Side-chain recognition between a nanobody and SsgB

The starting design is a nanobody of 121 residues that has no reliably defined position on its target, the sporulation-specific cell division protein SsgB from Saccharopolyspora erythraea. All complexes here are computed models, and all binding outcomes are predictions rather than measurements.

Target sequence: MRNDHVTLRSTAVFDLLAPQTPAVPVQVELRYDTRDPYAVVAAFRTGRAGWVEWVFARDLLADGLIAHAGVGDVTIRPAVDDPEVVVIELSSPSGHAVFEASAQELADFLDRTYDVVVPGNENLWVNVDDALTRLLPHDLS

Starting nanobody: EVQLVESGGGVVQPGGSLRLSCAASGFIEVADAMYWYRQAAGIERELIARIFGDGGTIYVDSVKGRFTISRDNSENTMYLQMNSLRAEDTGLYYCAAVQPPGSGGTAIRYWGQGTLVTVSS

The two are predicted to dock like this:
């Protein structure tokens, strides 16, 4: 197991779409941590208190830059009429949101994560003790 | 929308005790995992304790034996009992909750604004 862990961070702006109003820009922090090498995190403040983090499979984000990816709660796809834009849809019990984001900014972030952990080498960073403690809900299915 | 509100922070002498609470509002299922993190000045937030819906708990080594996490699902509230406090325990304490991933393998983490714990002589 690798123990020289790294956290990558990048700031991006996602445009929150709403019907019949102009899009609202939202500051988002993108993170990749080698302690969870299969996932990326998008973090932003919503409302008054606290903040929200979305945890995506890195492969879901990568696939979504090319074609419609994901089912159910999260989908990512290129915009139909603009190759520079990616559409991210999030559905949860508490609500539904649609964002537009720069395809180039997301691709640049993914490339930085690939420089640290090559796709297919994620298992070299997994802590065996954590895997034995029932901590990985999305990996268990 | 899920909201988390921490309380119970304060000033305490070394060796003292505090009990933190995290009240959740909105939709939090019994099976959802809940967490305590802390953040000292100039340091990234660190996970210190985790509790699962079935009552299972995990602690980082630096707090084992001193801190106890617990959860009252009927009140939608999580607690952190902190004993034998040390100066290095000073920081902002955050609770977090994770909704289980859907079919897409994605999770959503909600955070509160934190409650301050100061351990000083």

Residues are numbered sequentially along each chain, not by an antibody convention. Each design is made from, and compared with, the best one so far, called the incumbent.

With the mutation G104->Y in the binder's CDR3, the incumbent is predicted to be roughly matched. A flexible glycine gives way to a large aromatic residue, but neither version settles on the target clearly enough for contacts to be assigned. The starting design stays.

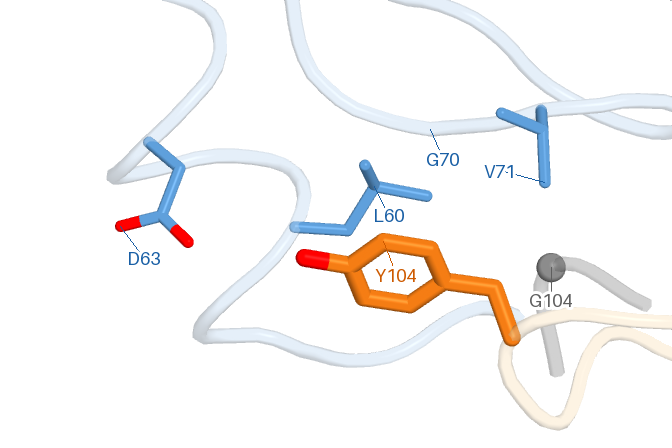
G104->Y beside target L60, D63, G70 and V71, with the old side chain in gray, the new one in orange and target residues in blue. Dashes in these pictures mark polar contacts in a single prediction; the text follows the consensus of the predictions, so the two can differ.

R50->L, in CDR2, is predicted to be unfavorable for binding. Leucine lacks the charge and hydrogen-bond donors of arginine, although without a dependable pose the loss cannot be traced to any target partner.

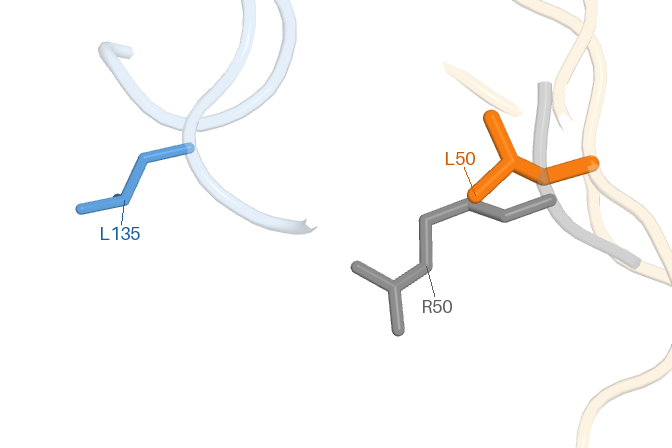
R50->L with target L135.

In the CDR3 mutant Y110->Q, computed binding is diminished. Glutamine can still form hydrogen bonds but has no aromatic face. The ring may therefore matter, an inference drawn from chemistry alone because the placement remains uncertain.

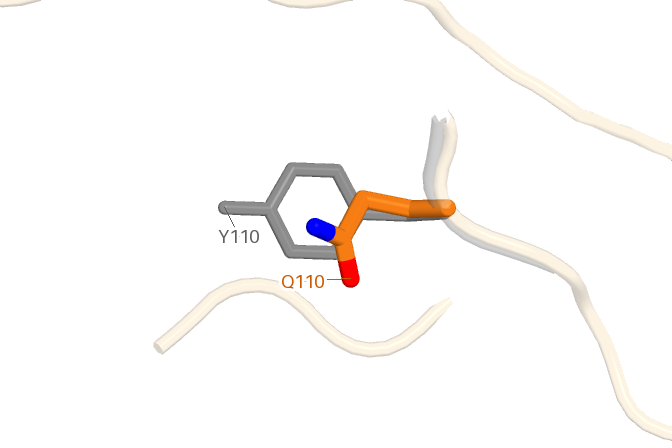
Y110->Q, with the old binder overlaid on the new pose and no target residue near enough to draw.

When binding is modelled for I58->Y, the mutation hurts. This CDR2 position trades a branched aliphatic side chain for a larger phenolic one, and the models are too indefinite to show why that is costly.

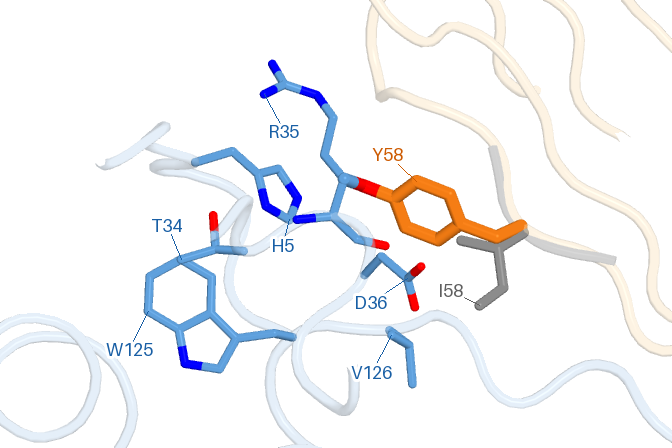
I58->Y, with the old binder overlaid on the new pose, near target T34, R35, D36 and W125.

Introducing F27->R in CDR1 is expected to lower binding. A phenylalanine here often supports the loop in antibody domains, and a charged replacement could disturb it, but there is no trustworthy interface against which to check that idea.

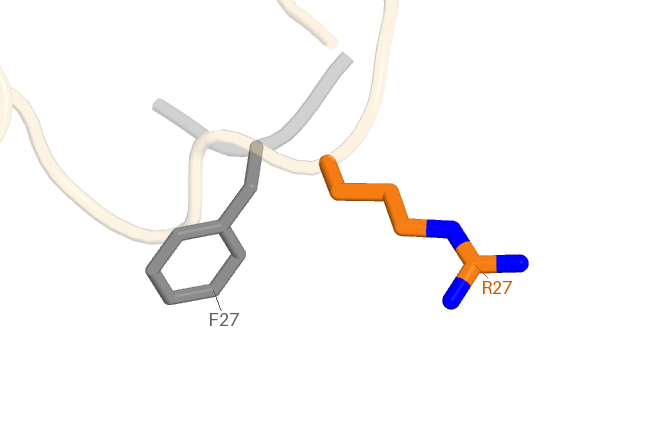
F27->R, with the old binder overlaid on the new pose and no target residue within drawing range.

If A107->V is made in CDR3, the incumbent remains the better predicted binder. Valine adds branched, nonpolar bulk close to the backbone, and the nanobody still finds no clear seat on the target.

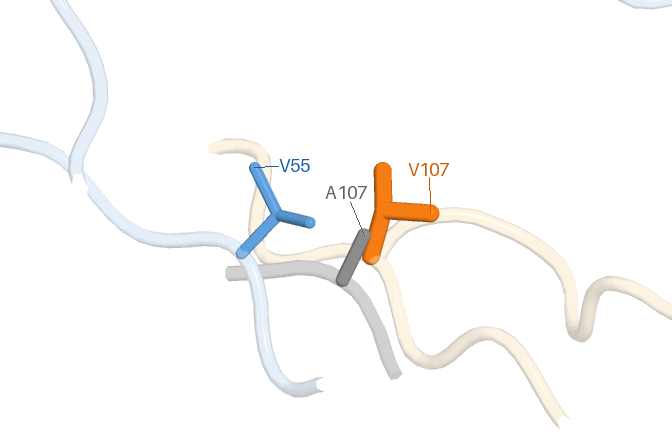
A107->V with target V55.

I108->M, at the next binder position, is computed to be unfavorable. Methionine keeps the hydrophobic character but is unbranched and more flexible. Shape may count here as well as hydrophobicity, though no contacts can be read with confidence.

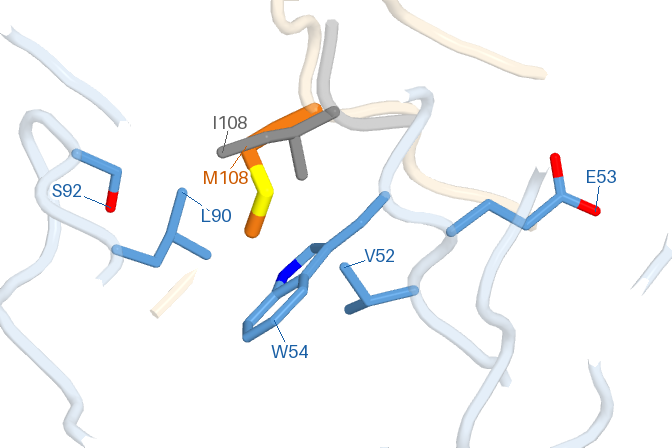
I108->M among target V52, E53, W54, L90 and S92.

For the mutant G104->W, predicted binding is probably diminished. The pose is again unresolved, so all that can be said is that neither aromatic residue tried at this CDR3 position improves on glycine.

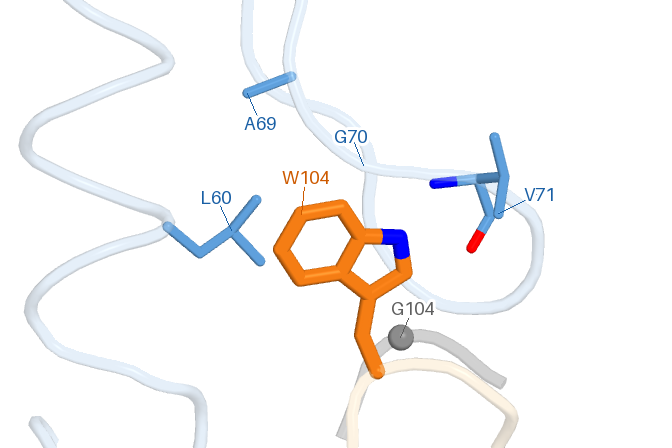
G104->W beside target L60, A69, G70 and V71.

Evaluated in the model, A107->G hurts binding. Glycine removes a methyl group and loosens the CDR3 backbone. Both shrinking the alanine and enlarging it to valine thus fare worse, for reasons the uncertain poses do not reveal.

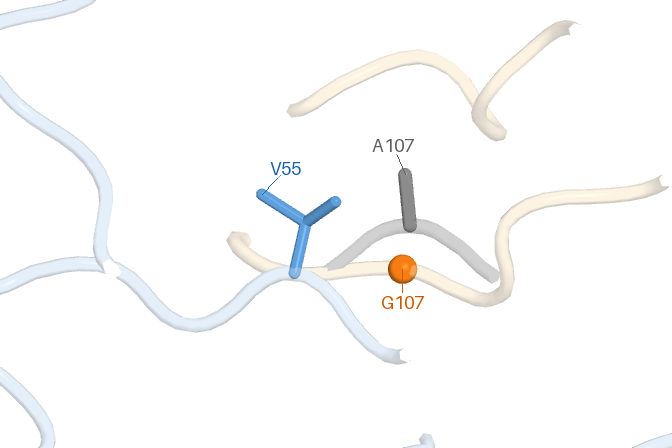
A107->G with target V55.

Introducing I108->V is predicted to lower binding. Valine keeps the branch of isoleucine but is one carbon smaller. Taken with the methionine result, this suggests that both size and shape matter at this position, although the complex is still poorly defined.

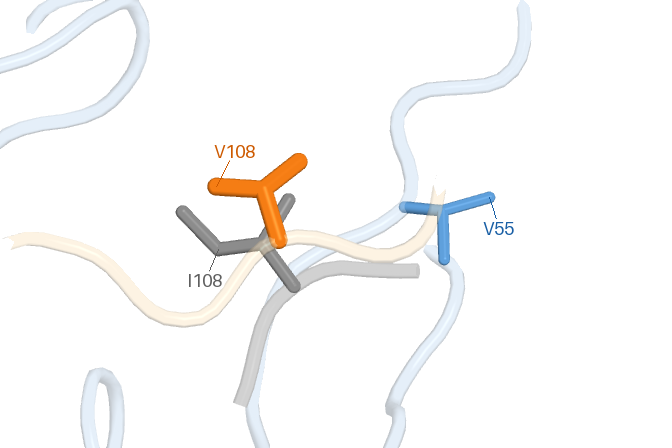
I108->V near target V55, with the old binder overlaid on the new pose.

If F52->L/I58->K/Q99->L is applied across CDR2 and CDR3, the incumbent is about equalled in predicted binding. No firm pose emerges, and the mutations could be individually neutral or could offset one another. The starting design is still the incumbent.

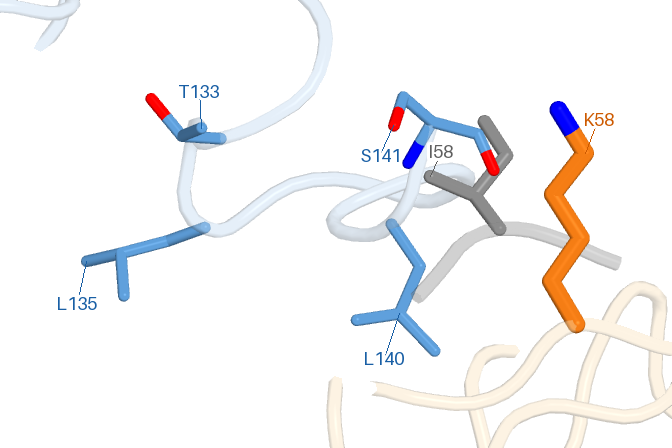
I58->K with target T133, L135, L140 and S141.

I28->T/P100->L/A107->R is predicted to be strongly favorable for binding, and the nanobody now takes a well-defined pose. In CDR3, R107 forms salt bridges with target D36 and D139, rests against target V55 and shares a main-chain hydrogen bond with it. In CDR1, T28 hydrogen-bonds to the backbone of target P93, while L100 in CDR3 has no persistent partner. A long, positive side chain plausibly suits these acidic surroundings in a way that alanine, valine and glycine cannot, but this design alone cannot divide the credit. All three mutations pass into the new incumbent.

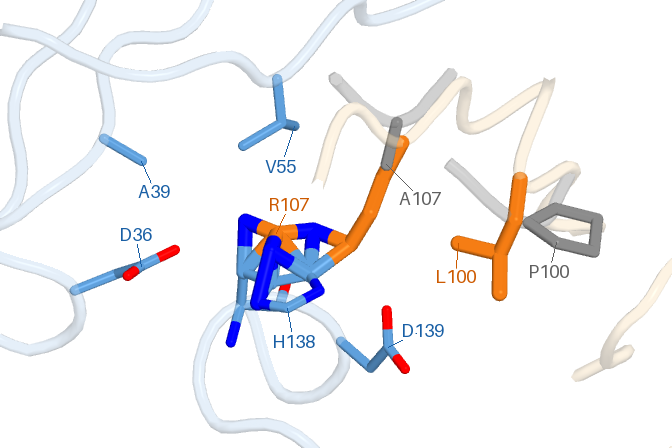
A107->R and P100->L with target D36, A39, V55, H138 and D139.

In the mutant V98->K, computed binding is greatly diminished. The valine, near the start of CDR3, only grazes target D139, yet with lysine in its place the defined pose is lost. So slight a contact hardly explains so large an effect. The valine may instead help to support the loop, a role poorly suited to a long, charged side chain.

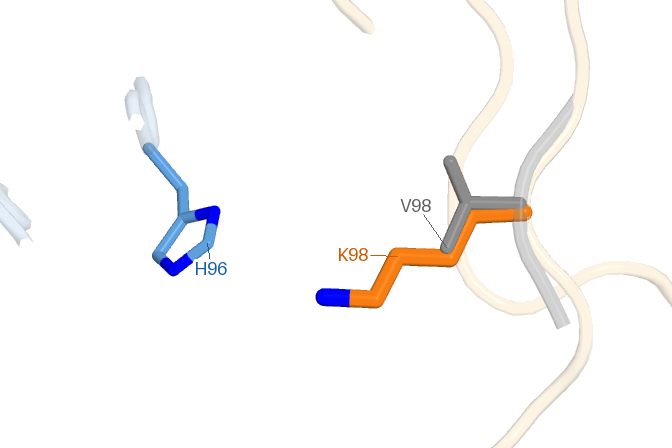
V98->K near target H96, with the old binder overlaid on the new pose.

When binding is modelled for P101->Y, the mutation hurts. The CDR3 proline lies against target D73 and S92, whereas tyrosine lies against D73 and P93. Elsewhere, binder A33 and Y35 come to touch target P137, Y35 hydrogen-bonds to target D139, and binder T106 leaves D73. These rearrangements do not clearly account for the decline, and they show that added contacts need not make a better design.

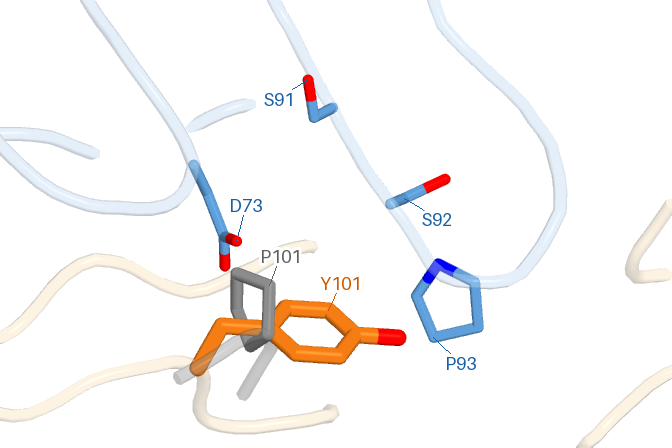
P101->Y with target D73, S91, S92 and P93.

Introducing P101->L is expected to raise binding. Leucine keeps the contact with target D73 and exchanges S92 for W54, whose indole ring is a good partner for an aliphatic side chain. Neither proline nor tyrosine makes that contact, which may explain the preference. Binder T106 withdraws from target W54 and D73, while the binder's framework residue Y94 meets target W51. L101 is carried forward.

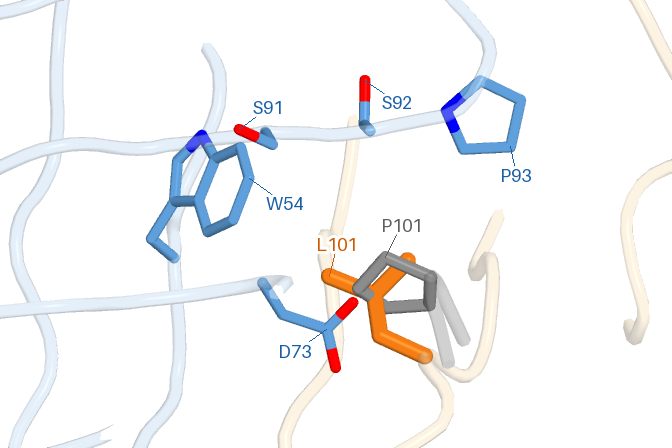
P101->L with target W54, D73, S91, S92 and P93.

If the reversion R107->A is made, the incumbent remains the better predicted binder. Alanine keeps the main-chain hydrogen bond with target V55 but loses both the packing against it and the salt bridge to target D36. The pose shifts as well. Binder R45 and Y94 leave target W51, binder R109 moves away from the like charge of target R31, and binder Y35 and L47 reach target L135 and P137, respectively. This design isolates one of the three mutations adopted together, and supports the inference that the arginine side chain helps to anchor the complex. R107 stays.

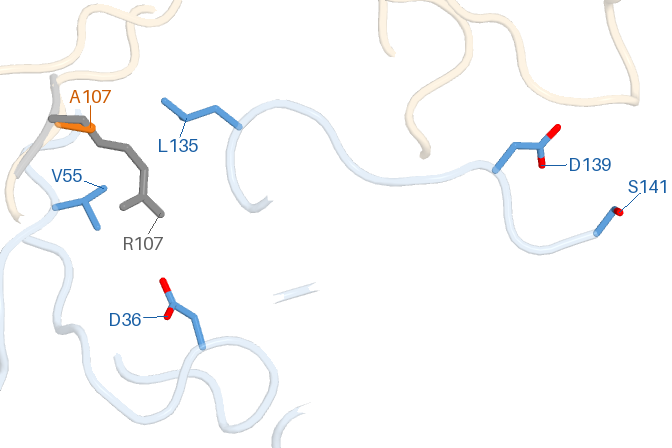
R107->A with target D36, V55, L135, D139 and S141.

Y35->R, in CDR1, is predicted to be favorable for binding. Tyrosine only brushes target L140, whereas arginine hydrogen-bonds to the backbone of S141, the last residue of the target chain. Binder A33 and V98 also close against S141, and binder R50 gains a hydrogen bond to the backbone of target H138. A flexible, positive donor suits the exposed oxygens of a chain end, and it seems to help gather this segment against the nanobody. The design becomes the incumbent.

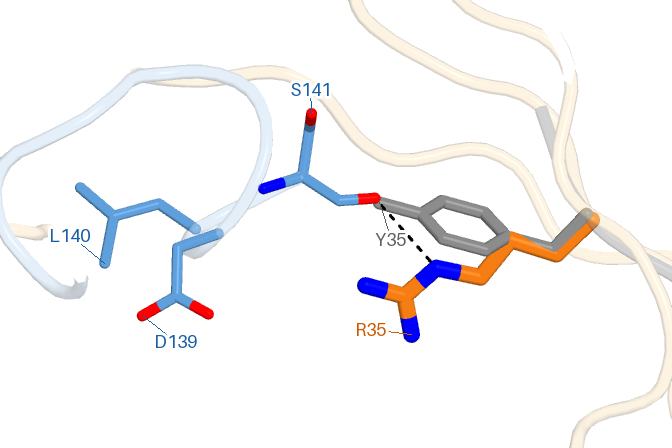
Y35->R with target D139, L140 and S141.

In the mutant V98->K, now made with L101 and R35 in place, computed binding is sharply diminished. Lysine gives up the valine's packing against target S141 for a salt bridge with D139 and hydrogen bonds to the backbones of L136 and P137. Binder Q3 and G26 also gain hydrogen bonds to target R48 and S94, respectively. However, binder A33 loses S141, binder R35 switches from the backbone of S141 to that of D139, and binder L100 parts from target L140. The new polar bonds apparently cannot make up for the disturbed fit. Since lysine fares badly in both backgrounds, the likely need here is a compact, nonpolar residue that leaves its neighbors in place.

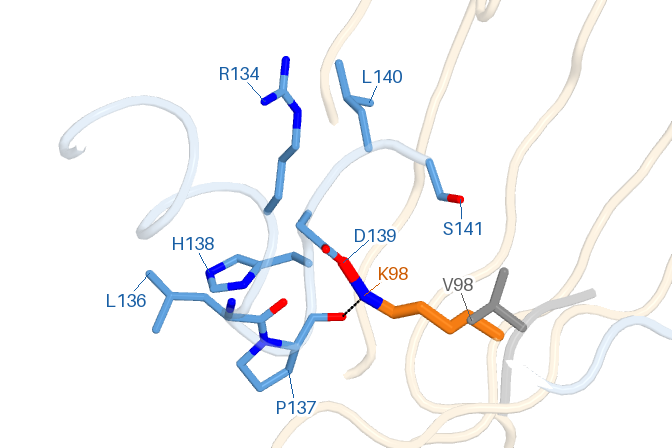
V98->K with target L136, P137, H138, D139, L140 and S141.

The best design overall carries I28->T/Y35->R/P100->L/P101->L/A107->R. It has a well-defined modelled interface and is predicted to bind far better than the start.

Final nanobody: EVQLVESGGGVVQPGGSLRLSCAASGFTEVADAMRWYRQAAGIERELIARIFGDGGTIYVDSVKGRFTISRDNSENTMYLQMNSLRAEDTGLYYCAAVQLLGSGGTRIRYWGQGTLVTVSS

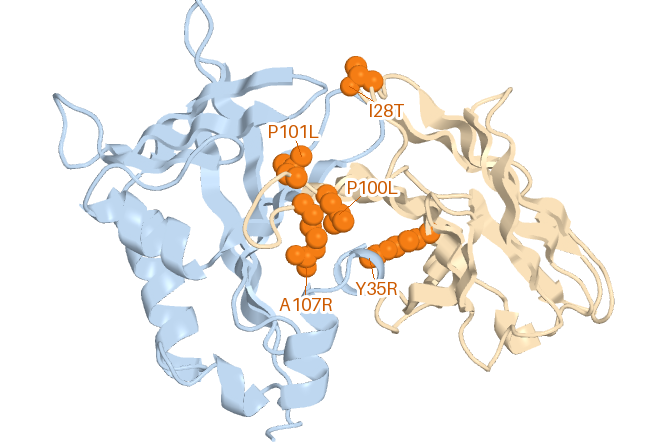
The whole final complex, with the target in pale blue, the binder in pale orange and the side chains that differ from the start as orange spheres.

The predictions favor a binder that lays CDR3 and the adjoining framework along the target strand from W51 to V55. Binder R107, R109 and W111 pair their main chains with target V55, E53 and W51, respectively. The strand's nonpolar side chains are covered by binder L101 and I108 on W54, Y110 on V52, and the framework residues R45, Y94 and W111 on W51. Nearby acids take positive or hydrogen-bonding partners, with binder R107 at target D36, R109 and W111 at E53, and G102 and S103 at D73. Among the variants tried, the preferred residues are arginine at binder position 107, leucine at 101, isoleucine at 108 and tyrosine at 110, though the last two were tested only before a clear pose appeared.

The predictions also favor a cradle for the target's C-terminal segment, P137 to S141. Binder R35, R50 and R107 donate hydrogen bonds to its backbone, while A33, F52, V98 and L100 supply nonpolar packing. The separate worth of L100, like that of T28, remains untested. The choices to avoid in the binder are lysine at 98 above all, a small residue at 107, tyrosine at 101 or 58, leucine at 50 and arginine at 27, and aromatic bulk at 104 brings no predicted gain. Positive charge is favored where it reaches an acid or a backbone oxygen while leaving the surrounding packing intact.